# Designing an antibody against the ANKHD1 KH domain

The target is the KH domain of human ankyrin repeat and KH domain-containing protein 1.

Target sequence: RRSKKLSVPASVVSRIMGRGGCNITAIQDVTGAHIDVDKQKDKNGERMITIRGGTESTRYAVQLI

Starting antibody Fv, each chain numbered sequentially (H: heavy, L: light): VH: DVQLQESGPGLVKPSQSLSLTCTVTGYSIAFLILDNWIRQFPGNELEWMGYISNSGITYYNPSLKSRISITRDTSKNQFFLQLNPVTTEDTATYYCARLEFGEYISVYWGQGTLVTVSA VL: DIKMTQSPSLMSASPGEKVTMTCSASSSVRNVYWYQQKPRSSPKPWIYLTSNLASGVPARFSGSGSGTSYSLTISSMEAEDAATYYCQQLKGRSSTFGAGTKLEIK

Here is the predicted structure of the unmutated complex.
């Protein structure tokens, strides 16, 4: 029932996504969280990541990222 | 290339503590690492026991939560399992395993070490 | 806790035969991971994220499935494929393995 938003550099997004999205998929499996990455960069070249799920799942996903 | 090796005593008495070490060698550039303990019982059933992340966050199998501790020593590139107290039902082959998130997902397993719990 | 049920527990195949084994979850999972284990060896990563072959895994292997039903397929059995195969789920902060399918060569 929680939603967390993070603004991160594009290089961080690339590492989180992994090849073919394999990392983000596995991170969602491990944490139990849902993770969405905005397609558009903001004016500073950063991208928004939205993490949703239970309190513990969301906290864990933020900590791993 | 990463290699893992378990070490520790192969025989433990009931009601005592089981302590194992996993020593990791090789080079890794992964941004996220999960270091796991997994055991395989006689009869080949596998059980995930828990992991510790490269930032020190731990998660444990709920069935073991009251008895398990996973810790690490980053200066020696080692992580540890403590299971206390043990019974004969904890007799198993214990594996350490690493999940690395880099360009690709990589999984490495040690060779395993047999631990027998017997009076 | 999600129970993973593998079927069959034991099967045999001749060289060249197509082999399919299944893994059923007691409730919906996002992905399944497969491992190959031979006697006196540790499990080896075989298929990750349901359908992706681990490094060094022959192209004759494939994985598929969704929800509660997953499978591993060998398009043409070879002698070296005789092993026990385990499936694993990772939903949430816990994990469970299936009991394994032992595959023998005829």
């Amino acid at each position: 029932r929680r939603s967390k938003k993070l603004s991160v550099p594009a290089s961080v997004v690339s590492r989180i996504m992994g090849r073919g999205g394999c990392n983000i998929t596995a991170i969602q499996d491990v944490t139990g969280a849902h993770i969405d990455v905005d397609k558009q960069k903001d004016k500073n070249g950063e991208r928004m990541i939205t993490i949703r799920g239970g309190t513990e799942s969301t906290r864990y996903a933020v900590q791993l990222i | 290339d990463v290699q893992l090796q378990e070490s520790g005593p192969g025989l433990v008495k009931p009601s005592q503590s089981l302590s194992l070490t996993c020593t990791v060698t090789g080079y890794s550039i992964a941004f996220l690492i999960l270091d796991n303990w997994i055991r395989q019982f006689p009869g080949n059933e596998l059980e995930w026991m828990g992991y510790i992340s490269n930032s020190g966050i731990t998660y444990y199998n709920p069935s073991l939560k009251s008895r398990i501790s996973i810790t690490r020593d980053t200066s020696k590139n080692q992580f540890f399992l403590q299971l206390n107290p043990v019974t004969t039902e904890d007799t198993a082959t214990y594996y350490c395993a690493r999940l690395e998130f880099g360009e690709y997902i990589s999984v490495y397993w040690g060779q395993g070490t047999l631990v027998t719990v017997s009076a | 806790d999600i129970k993973m049920t593998q079927s069959p527990s034991l099967m045999s195949a001749s060289p060249g035969e197509k082999v399919t084994m299944t893994c059923s979850a007691s409730s919906s999972v996002r992905n399944v991971y497969w491992y190959q284990q031979k006697p006196r060896s540790s499990p080896k990563p075989w298929i990750y994220l349901t359908s992706n072959l681990a490094s060094g895994v022959p192209a004759r292997f494939s994985g598929s499935g969704s929800g509660t039903s997953y499978s591993l397929t060998i398009s043409s059995m070879e002698a070296e494929d005789a092993a026990t195969y385990y499936c694993q789920q990772l939903k949430g902060r816990s994990s469970t393995f299936g009991a394994g399918t032992k595959l023998e060569i005829k």

Every structure and binding label here comes from computation rather than measurement.

## The first light-chain loop

Trial 1 makes L:V29I, at a valine with no stable target contact. Is this variant predicted to bind worse?

Prediction: No, about equally. Isoleucine makes no stable contact either, though H:Tyr51 loses its packing against target Val30. The starting design remains the current lead.

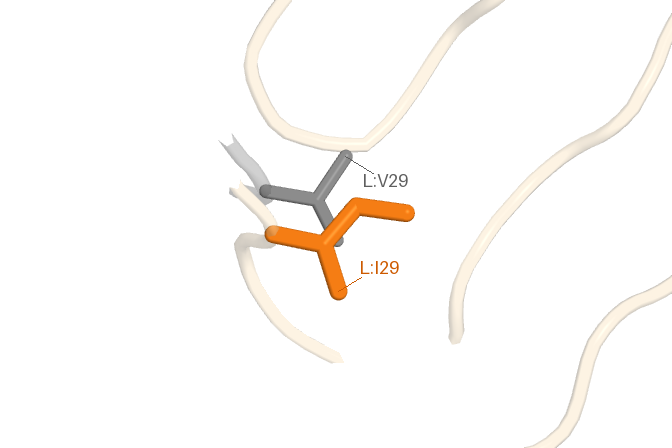
L:V29I, with the old side chain gray and the new one orange; target residues, blue in the close-ups, are too distant to appear here. Throughout, dashed lines are the polar contacts of just the one model drawn; the text follows the consensus of the predictions, so the two can differ.

L:Arg30 packs against target Gln28 and Asp29 and hydrogen-bonds to the backbone of Gln28 and Ala33. If only predicted improvements make the cut, does L:R30F qualify?

Prediction: It doesn't; binding is flat. Phenylalanine keeps only the Asp29 packing, which suggests that arginine's hydrogen bonds are dispensable.

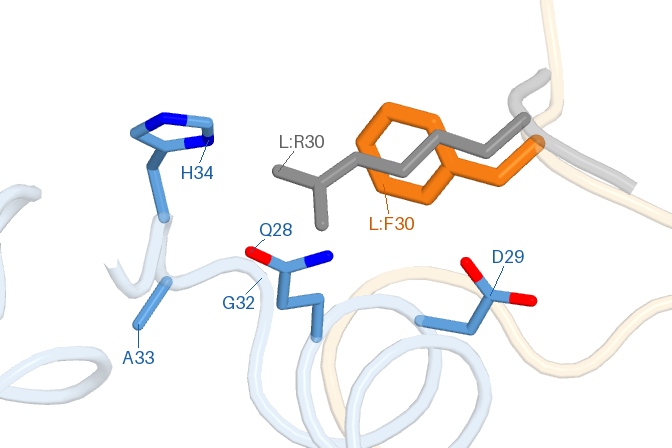
L:R30F beside target Gln28, Asp29 and Ala33.

L:Tyr33 hydrogen-bonds to target Asp29. Would one anticipate weaker binding from L:Y33K?

Prediction: No, comparable binding. Although its charge complements aspartate, lysine finds no lasting contact. The lost bond apparently matters little.

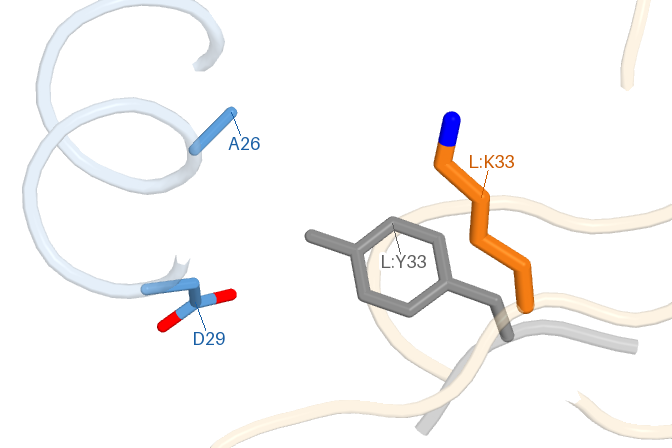
L:Y33K near target Ala26 and Asp29.

## Loops along the target's helices

Trial 4 combines H:I105P with L:N31L. H:Ile105 rests against target Cys22, while L:Asn31 hydrogen-bonds to Asp29. Could the pair tighten the modelled hold?

Prediction: No, the hold stays similar. Proline only grazes Cys22, and leucine packs against Thr25 and Ala26. The antibody shifts, gaining contacts through H:Phe31, H:Leu32 and H:Ser53 while H:Tyr51 lets go of target Val30 and Tyr60. Gains and losses may cancel.

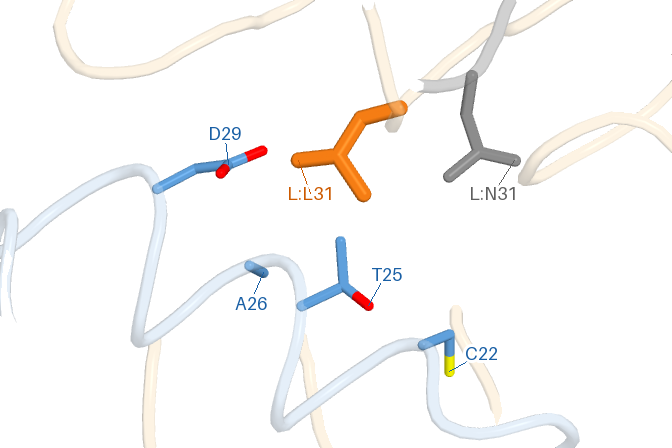
L:N31L near target Thr25, Ala26 and Asp29, with the old binder overlaid on the new pose.

H:Tyr59 and L:Arg93 both pack against target Tyr60 and engage Glu56, by a hydrogen bond and a salt bridge respectively. The arginine also packs against Glu56 and hydrogen-bonds to Ser57 and the Thr31 backbone. Briefly: H:Y59H plus L:R93Y, and predicted binding?

Prediction: No real effect. Both new rings meet Tyr60, and the tyrosine also packs against Glu56 and makes a backbone hydrogen bond with Val30. The original polar links go, so packing may suffice here.

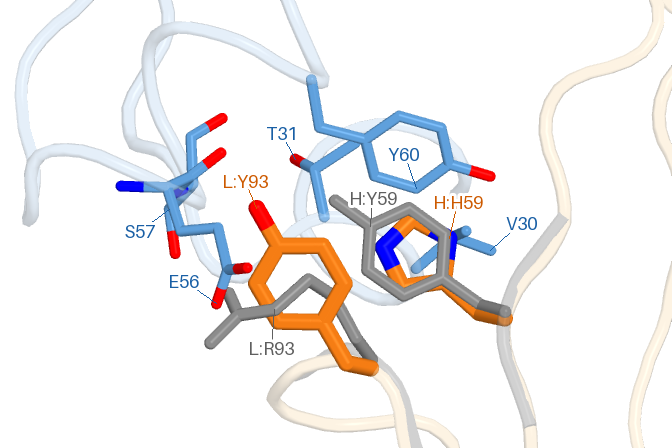
L:R93Y and H:Y59H around target Val30, Glu56 and Tyr60.

Trial 6 returns to L:Arg30, which lies against target Gln28 and Asp29 and bonds to nearby backbone. Plainly, is L:R30Y expected to help or harm?

Prediction: Neither, really. Tyrosine keeps the packing without the hydrogen bonds. Elsewhere, H:Phe31 gains target Asn23, while H:Leu32 loses Ile27 and L:Leu49 loses Ala26. Again, a ring seems an adequate substitute.

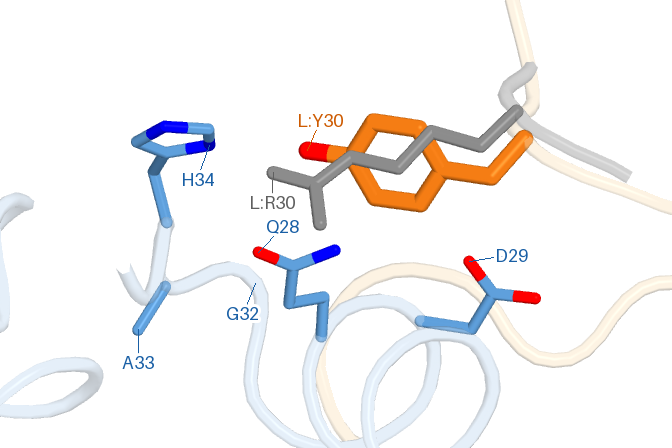
L:R30Y beside target Gln28, Asp29 and Ala33.

H:Tyr104 packs against and hydrogen-bonds to target Arg19. Is H:Y104R predicted to bind worse?

Prediction: No, about equally. The substitution puts two positive charges close together, with no evident penalty. The contacts do not explain this tolerance.

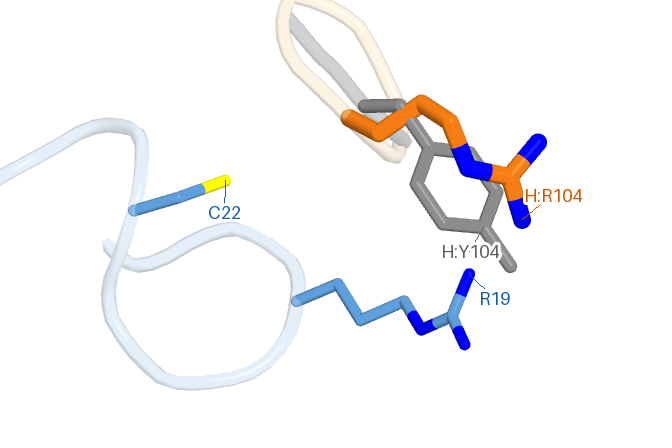
H:Y104R near target Arg19 and Cys22.

Trial 8 pairs L:R30W, replacing the arginine at target Gln28, Asp29 and Ala33, with L:L90M, at a leucine that just brushes Asp29 and Val30. Does this qualify as a predicted improvement?

Prediction: It doesn't; binding is flat. Tryptophan lies against Asp29 and Gly32, and methionine stays as peripheral as leucine. No aromatic tried at L:30 has displaced the starting design.

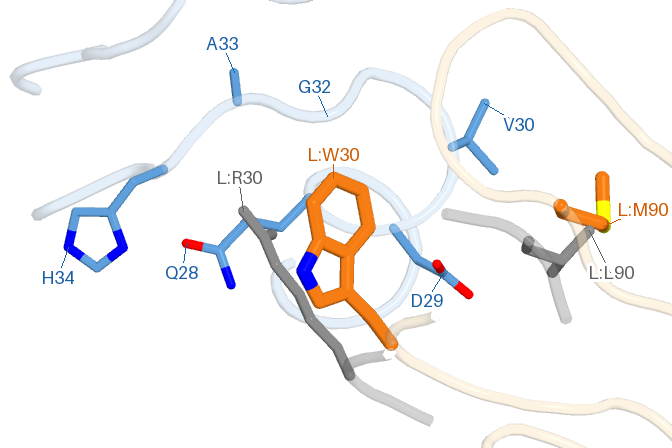
L:R30W and L:L90M around target Asp29, Val30 and Gly32.

H:Ile105 packs against target Cys22. Would one anticipate weaker binding from H:I105L?

Prediction: No, better binding. Leucine keeps Cys22 and also reaches Ala26, one helical turn along, while L:Arg30 gains a hydrogen bond to the target's Gly32 backbone. Branching farther from the backbone probably lets leucine cover this nonpolar patch more fully. This variant becomes the current lead.

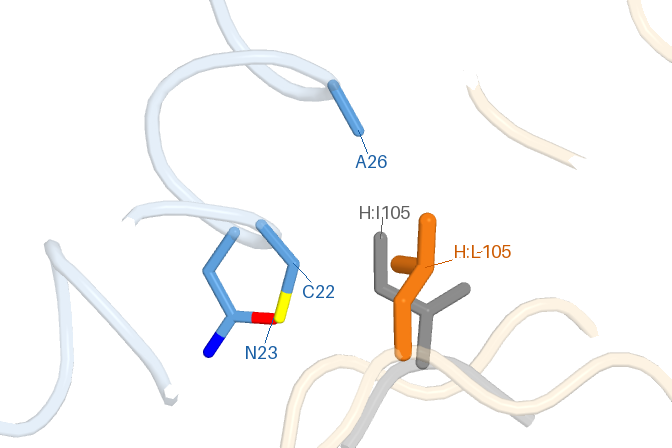
H:I105L beside target Cys22, Asn23 and Ala26.

## Around target Asp29, Val30 and Leu64

Trial 10 combines H:S53L and L:N31A. The serine only skims target Leu64; the asparagine packs against and hydrogen-bonds to Asp29. Could the pair tighten the modelled hold?

Prediction: No, a much looser hold. No reliable binding pose emerges, so there are no new contacts to interpret. Leucine might crowd the interface, but this trial cannot separate the substitutions.

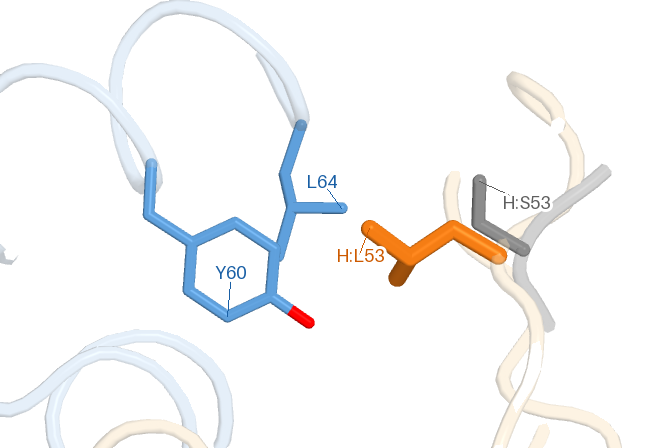
H:S53L near target Tyr60 and Leu64, with the variant overlaid on the earlier pose.

H:Leu34 sits against target Val30. Briefly: H:L34I and predicted binding?

Prediction: It impairs binding. Isoleucine still meets Val30, but H:Phe31 loses target Ile16, and L:Arg30 and L:Tyr33 lose their hydrogen bonds to Gly32 and Asp29. Branching next to the backbone may disturb how the surrounding loops settle.

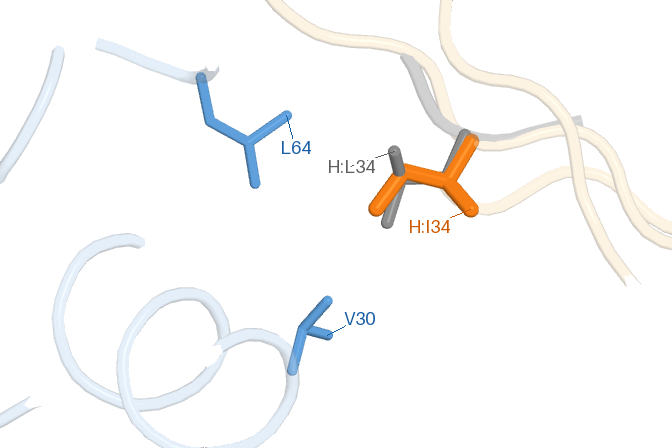
H:L34I near target Val30 and Leu64.

In the current lead, L:Tyr33 still hydrogen-bonds to target Asp29. Plainly, is L:Y33R expected to help or harm?

Prediction: It harms. Arginine forms no salt bridge and merely grazes Ala26. L:Arg30 and L:Arg93 also lose hydrogen bonds, to target Gly32 and Ser57. Since lysine gave up the Asp29 bond harmlessly in the starting design, arginine's fit is a likelier problem than that loss.

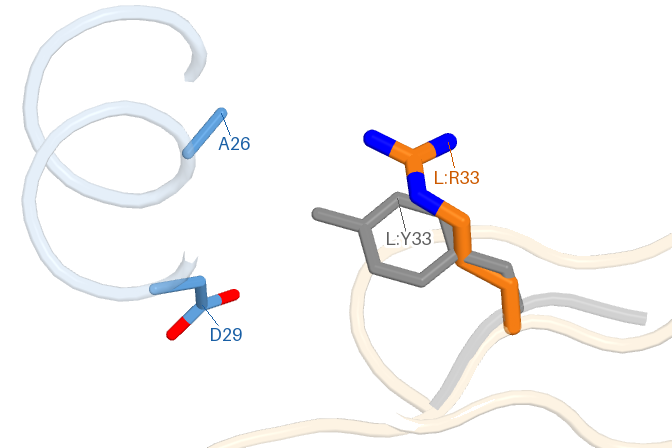
L:Y33R near target Ala26 and Asp29.

L:Leu90 now packs against target Val30. Is L:L90Y predicted to bind worse?

Prediction: Yes, worse. Tyrosine touches both Asp29 and Val30, while L:Arg30 loses its bond to target Gly32. Despite the extra contact, a rigid ring may fit less comfortably than leucine or flexible methionine.

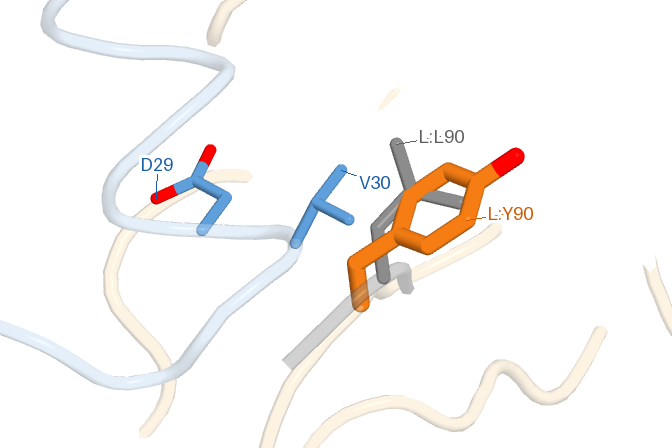
L:L90Y beside target Asp29 and Val30.

## The heavy-chain loops and their neighbors

H:Phe101 lies across target Asn23, Ala26 and Ile27. Does H:F101Y qualify as a predicted improvement?

Prediction: It doesn't; binding goes down. Tyrosine retains only Ala26. H:Phe31 trades target Arg15 and Ile16 for Ile27, which H:Leu32 loses. The added hydroxyl probably suits this largely nonpolar spot poorly and unsettles its neighbors.

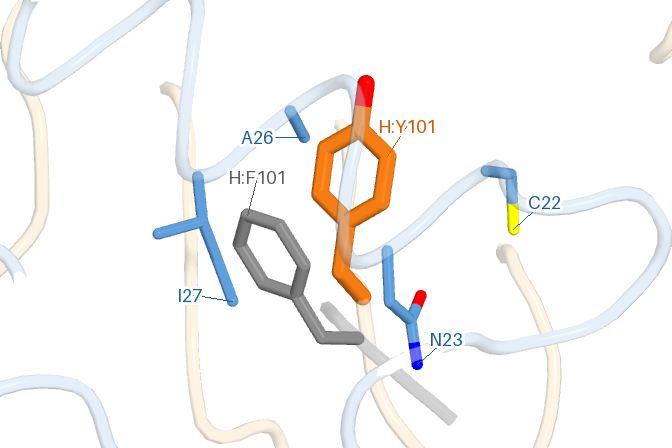
H:F101Y near target Asn23, Ala26 and Ile27.

Trial 15 combines H:Y59R with L:N31A. The tyrosine now just packs against target Tyr60, and the asparagine packs against and hydrogen-bonds to Asp29. Would one anticipate weaker binding?

Prediction: No, much better binding. Arginine keeps the Tyr60 packing, and alanine bonds to target Asp29 through its backbone. L:Arg30 exchanges its bonds to Gly32 and Ala33 for one to His34 and a backbone bond to Asp29. L:Lys91 also packs against Asp29, while L:Tyr33 releases it.

A smaller side chain may let the light-chain loop settle closer, and arginine may complement nearby target Glu56, although no salt bridge appears. Neither substitution can take sole credit, but alanine's presence here points suspicion at H:S53L in trial 10. Both substitutions enter the current lead.

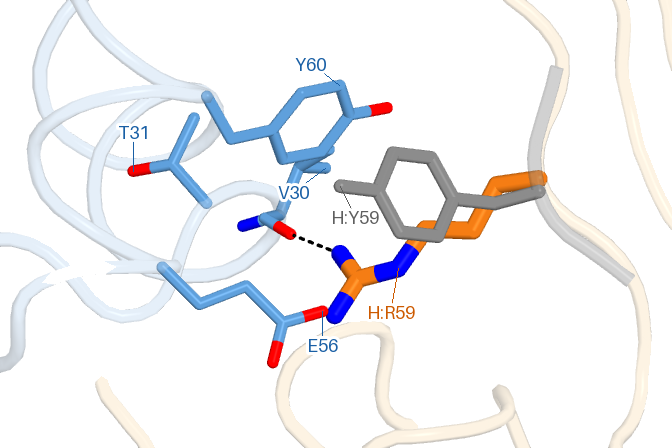
H:Y59R near target Glu56 and Tyr60.

H:Phe31 packs against target Arg15 and Ile16. Could H:F31W tighten the modelled hold?

Prediction: Yes, a tighter hold. Tryptophan keeps both contacts, extends to Ile27 and Ile65, and hydrogen-bonds to the Arg15 backbone. Its larger ring likely fills the hydrophobic patch better, with an NH donor that phenylalanine lacks. It joins the current lead.

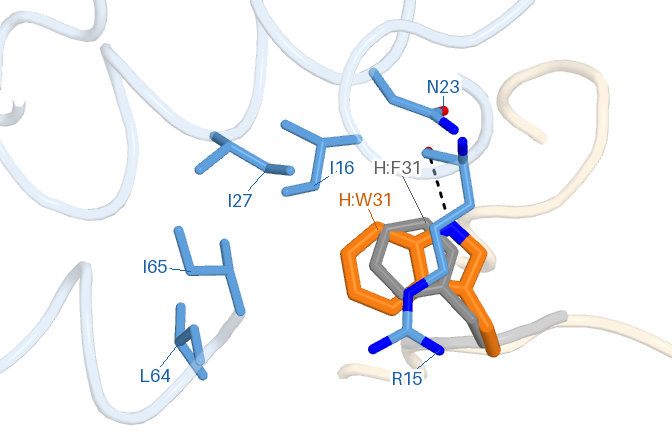
H:F31W among target Arg15, Ile16, Ile27 and Ile65.

H:Glu103 meets target Arg19 through packing, a salt bridge and a backbone-to-backbone hydrogen bond. Briefly: H:E103Q and predicted binding?

Prediction: No real effect. Only the backbone bond survives, and H:Trp31 loses target Ile65. The charge pair seems to add little, and the current lead stands.

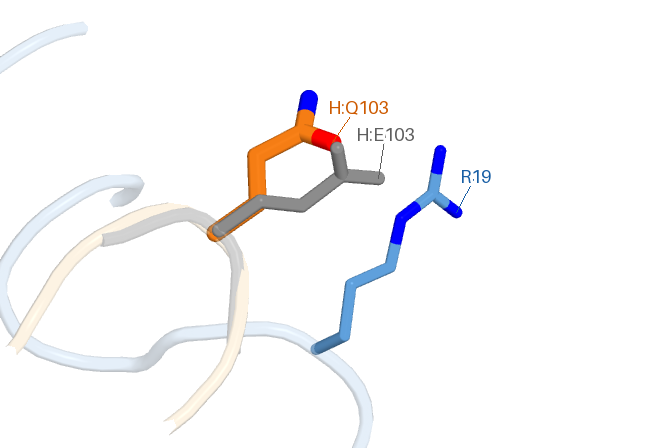
H:E103Q beside target Arg19.

## The third light-chain loop

L:Leu90 rests against target Val30. Plainly, is L:L90A expected to help or harm?

Prediction: It harms, and badly. Alanine scarcely reaches Asp29 or Val30. L:Gly92 gains a backbone bond to target Asp29, but H:Tyr51 loses Tyr60 and H:Trp31 loses Ile65. Leucine's bulk probably supports the wider interface, making a medium-sized nonpolar side chain the best fit tried.

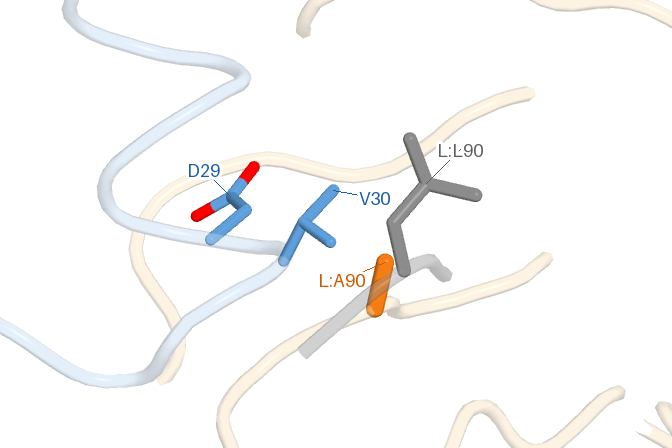
L:L90A near target Asp29 and Val30.

## What this target wants

The best design is the one from trial 16, carrying H:F31W, H:Y59R, H:I105L and L:N31A. It is predicted to bind far better than the start, with a confidently modelled interface.

Final sequence: VH: DVQLQESGPGLVKPSQSLSLTCTVTGYSIAWLILDNWIRQFPGNELEWMGYISNSGITRYNPSLKSRISITRDTSKNQFFLQLNPVTTEDTATYYCARLEFGEYLSVYWGQGTLVTVSA VL: DIKMTQSPSLMSASPGEKVTMTCSASSSVRAVYWYQQKPRSSPKPWIYLTSNLASGVPARFSGSGSGTSYSLTISSMEAEDAATYYCQQLKGRSSTFGAGTKLEIK

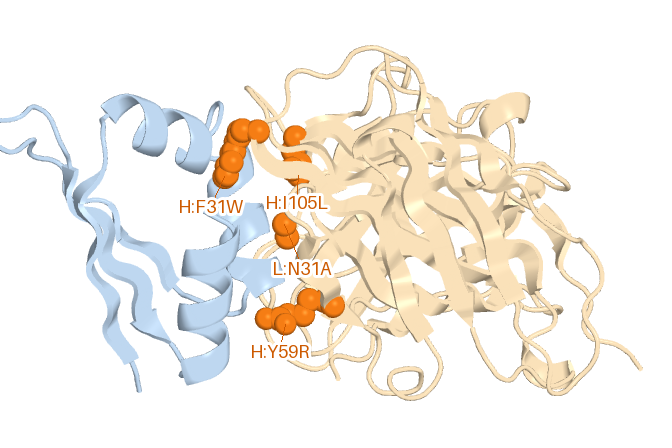
The final complex, with the target pale blue, the binder pale orange and the substituted side chains as orange spheres.

The predictions favor well-fitted nonpolar packing along the target's helices. That means tryptophan at H:31 for target Arg15, Ile16, Ile27 and Ile65, phenylalanine at H:101 for Asn23, Ala26 and Ile27, and leucine at H:105 for Cys22 and Ala26. Target Val30 is best served by leucines at H:34 and L:90.

The predictions also favor H:Arg59 and L:Ala31 as a pair. The arginine joins H:Tyr51 and H:Ile57 against target Tyr60, while the alanine's loop holds Asp29 through backbone hydrogen bonds. Individual charged and polar side chains look more negotiable: replacements at L:30, L:93, H:103 and H:104 leave predicted binding similar in the designs where they are tried.

The predictions argue against a hydroxyl on the H:101 ring, isoleucine at H:34, arginine at L:33, and either tyrosine or alanine at L:90. Leucine at H:53 is suspect, though never tried alone.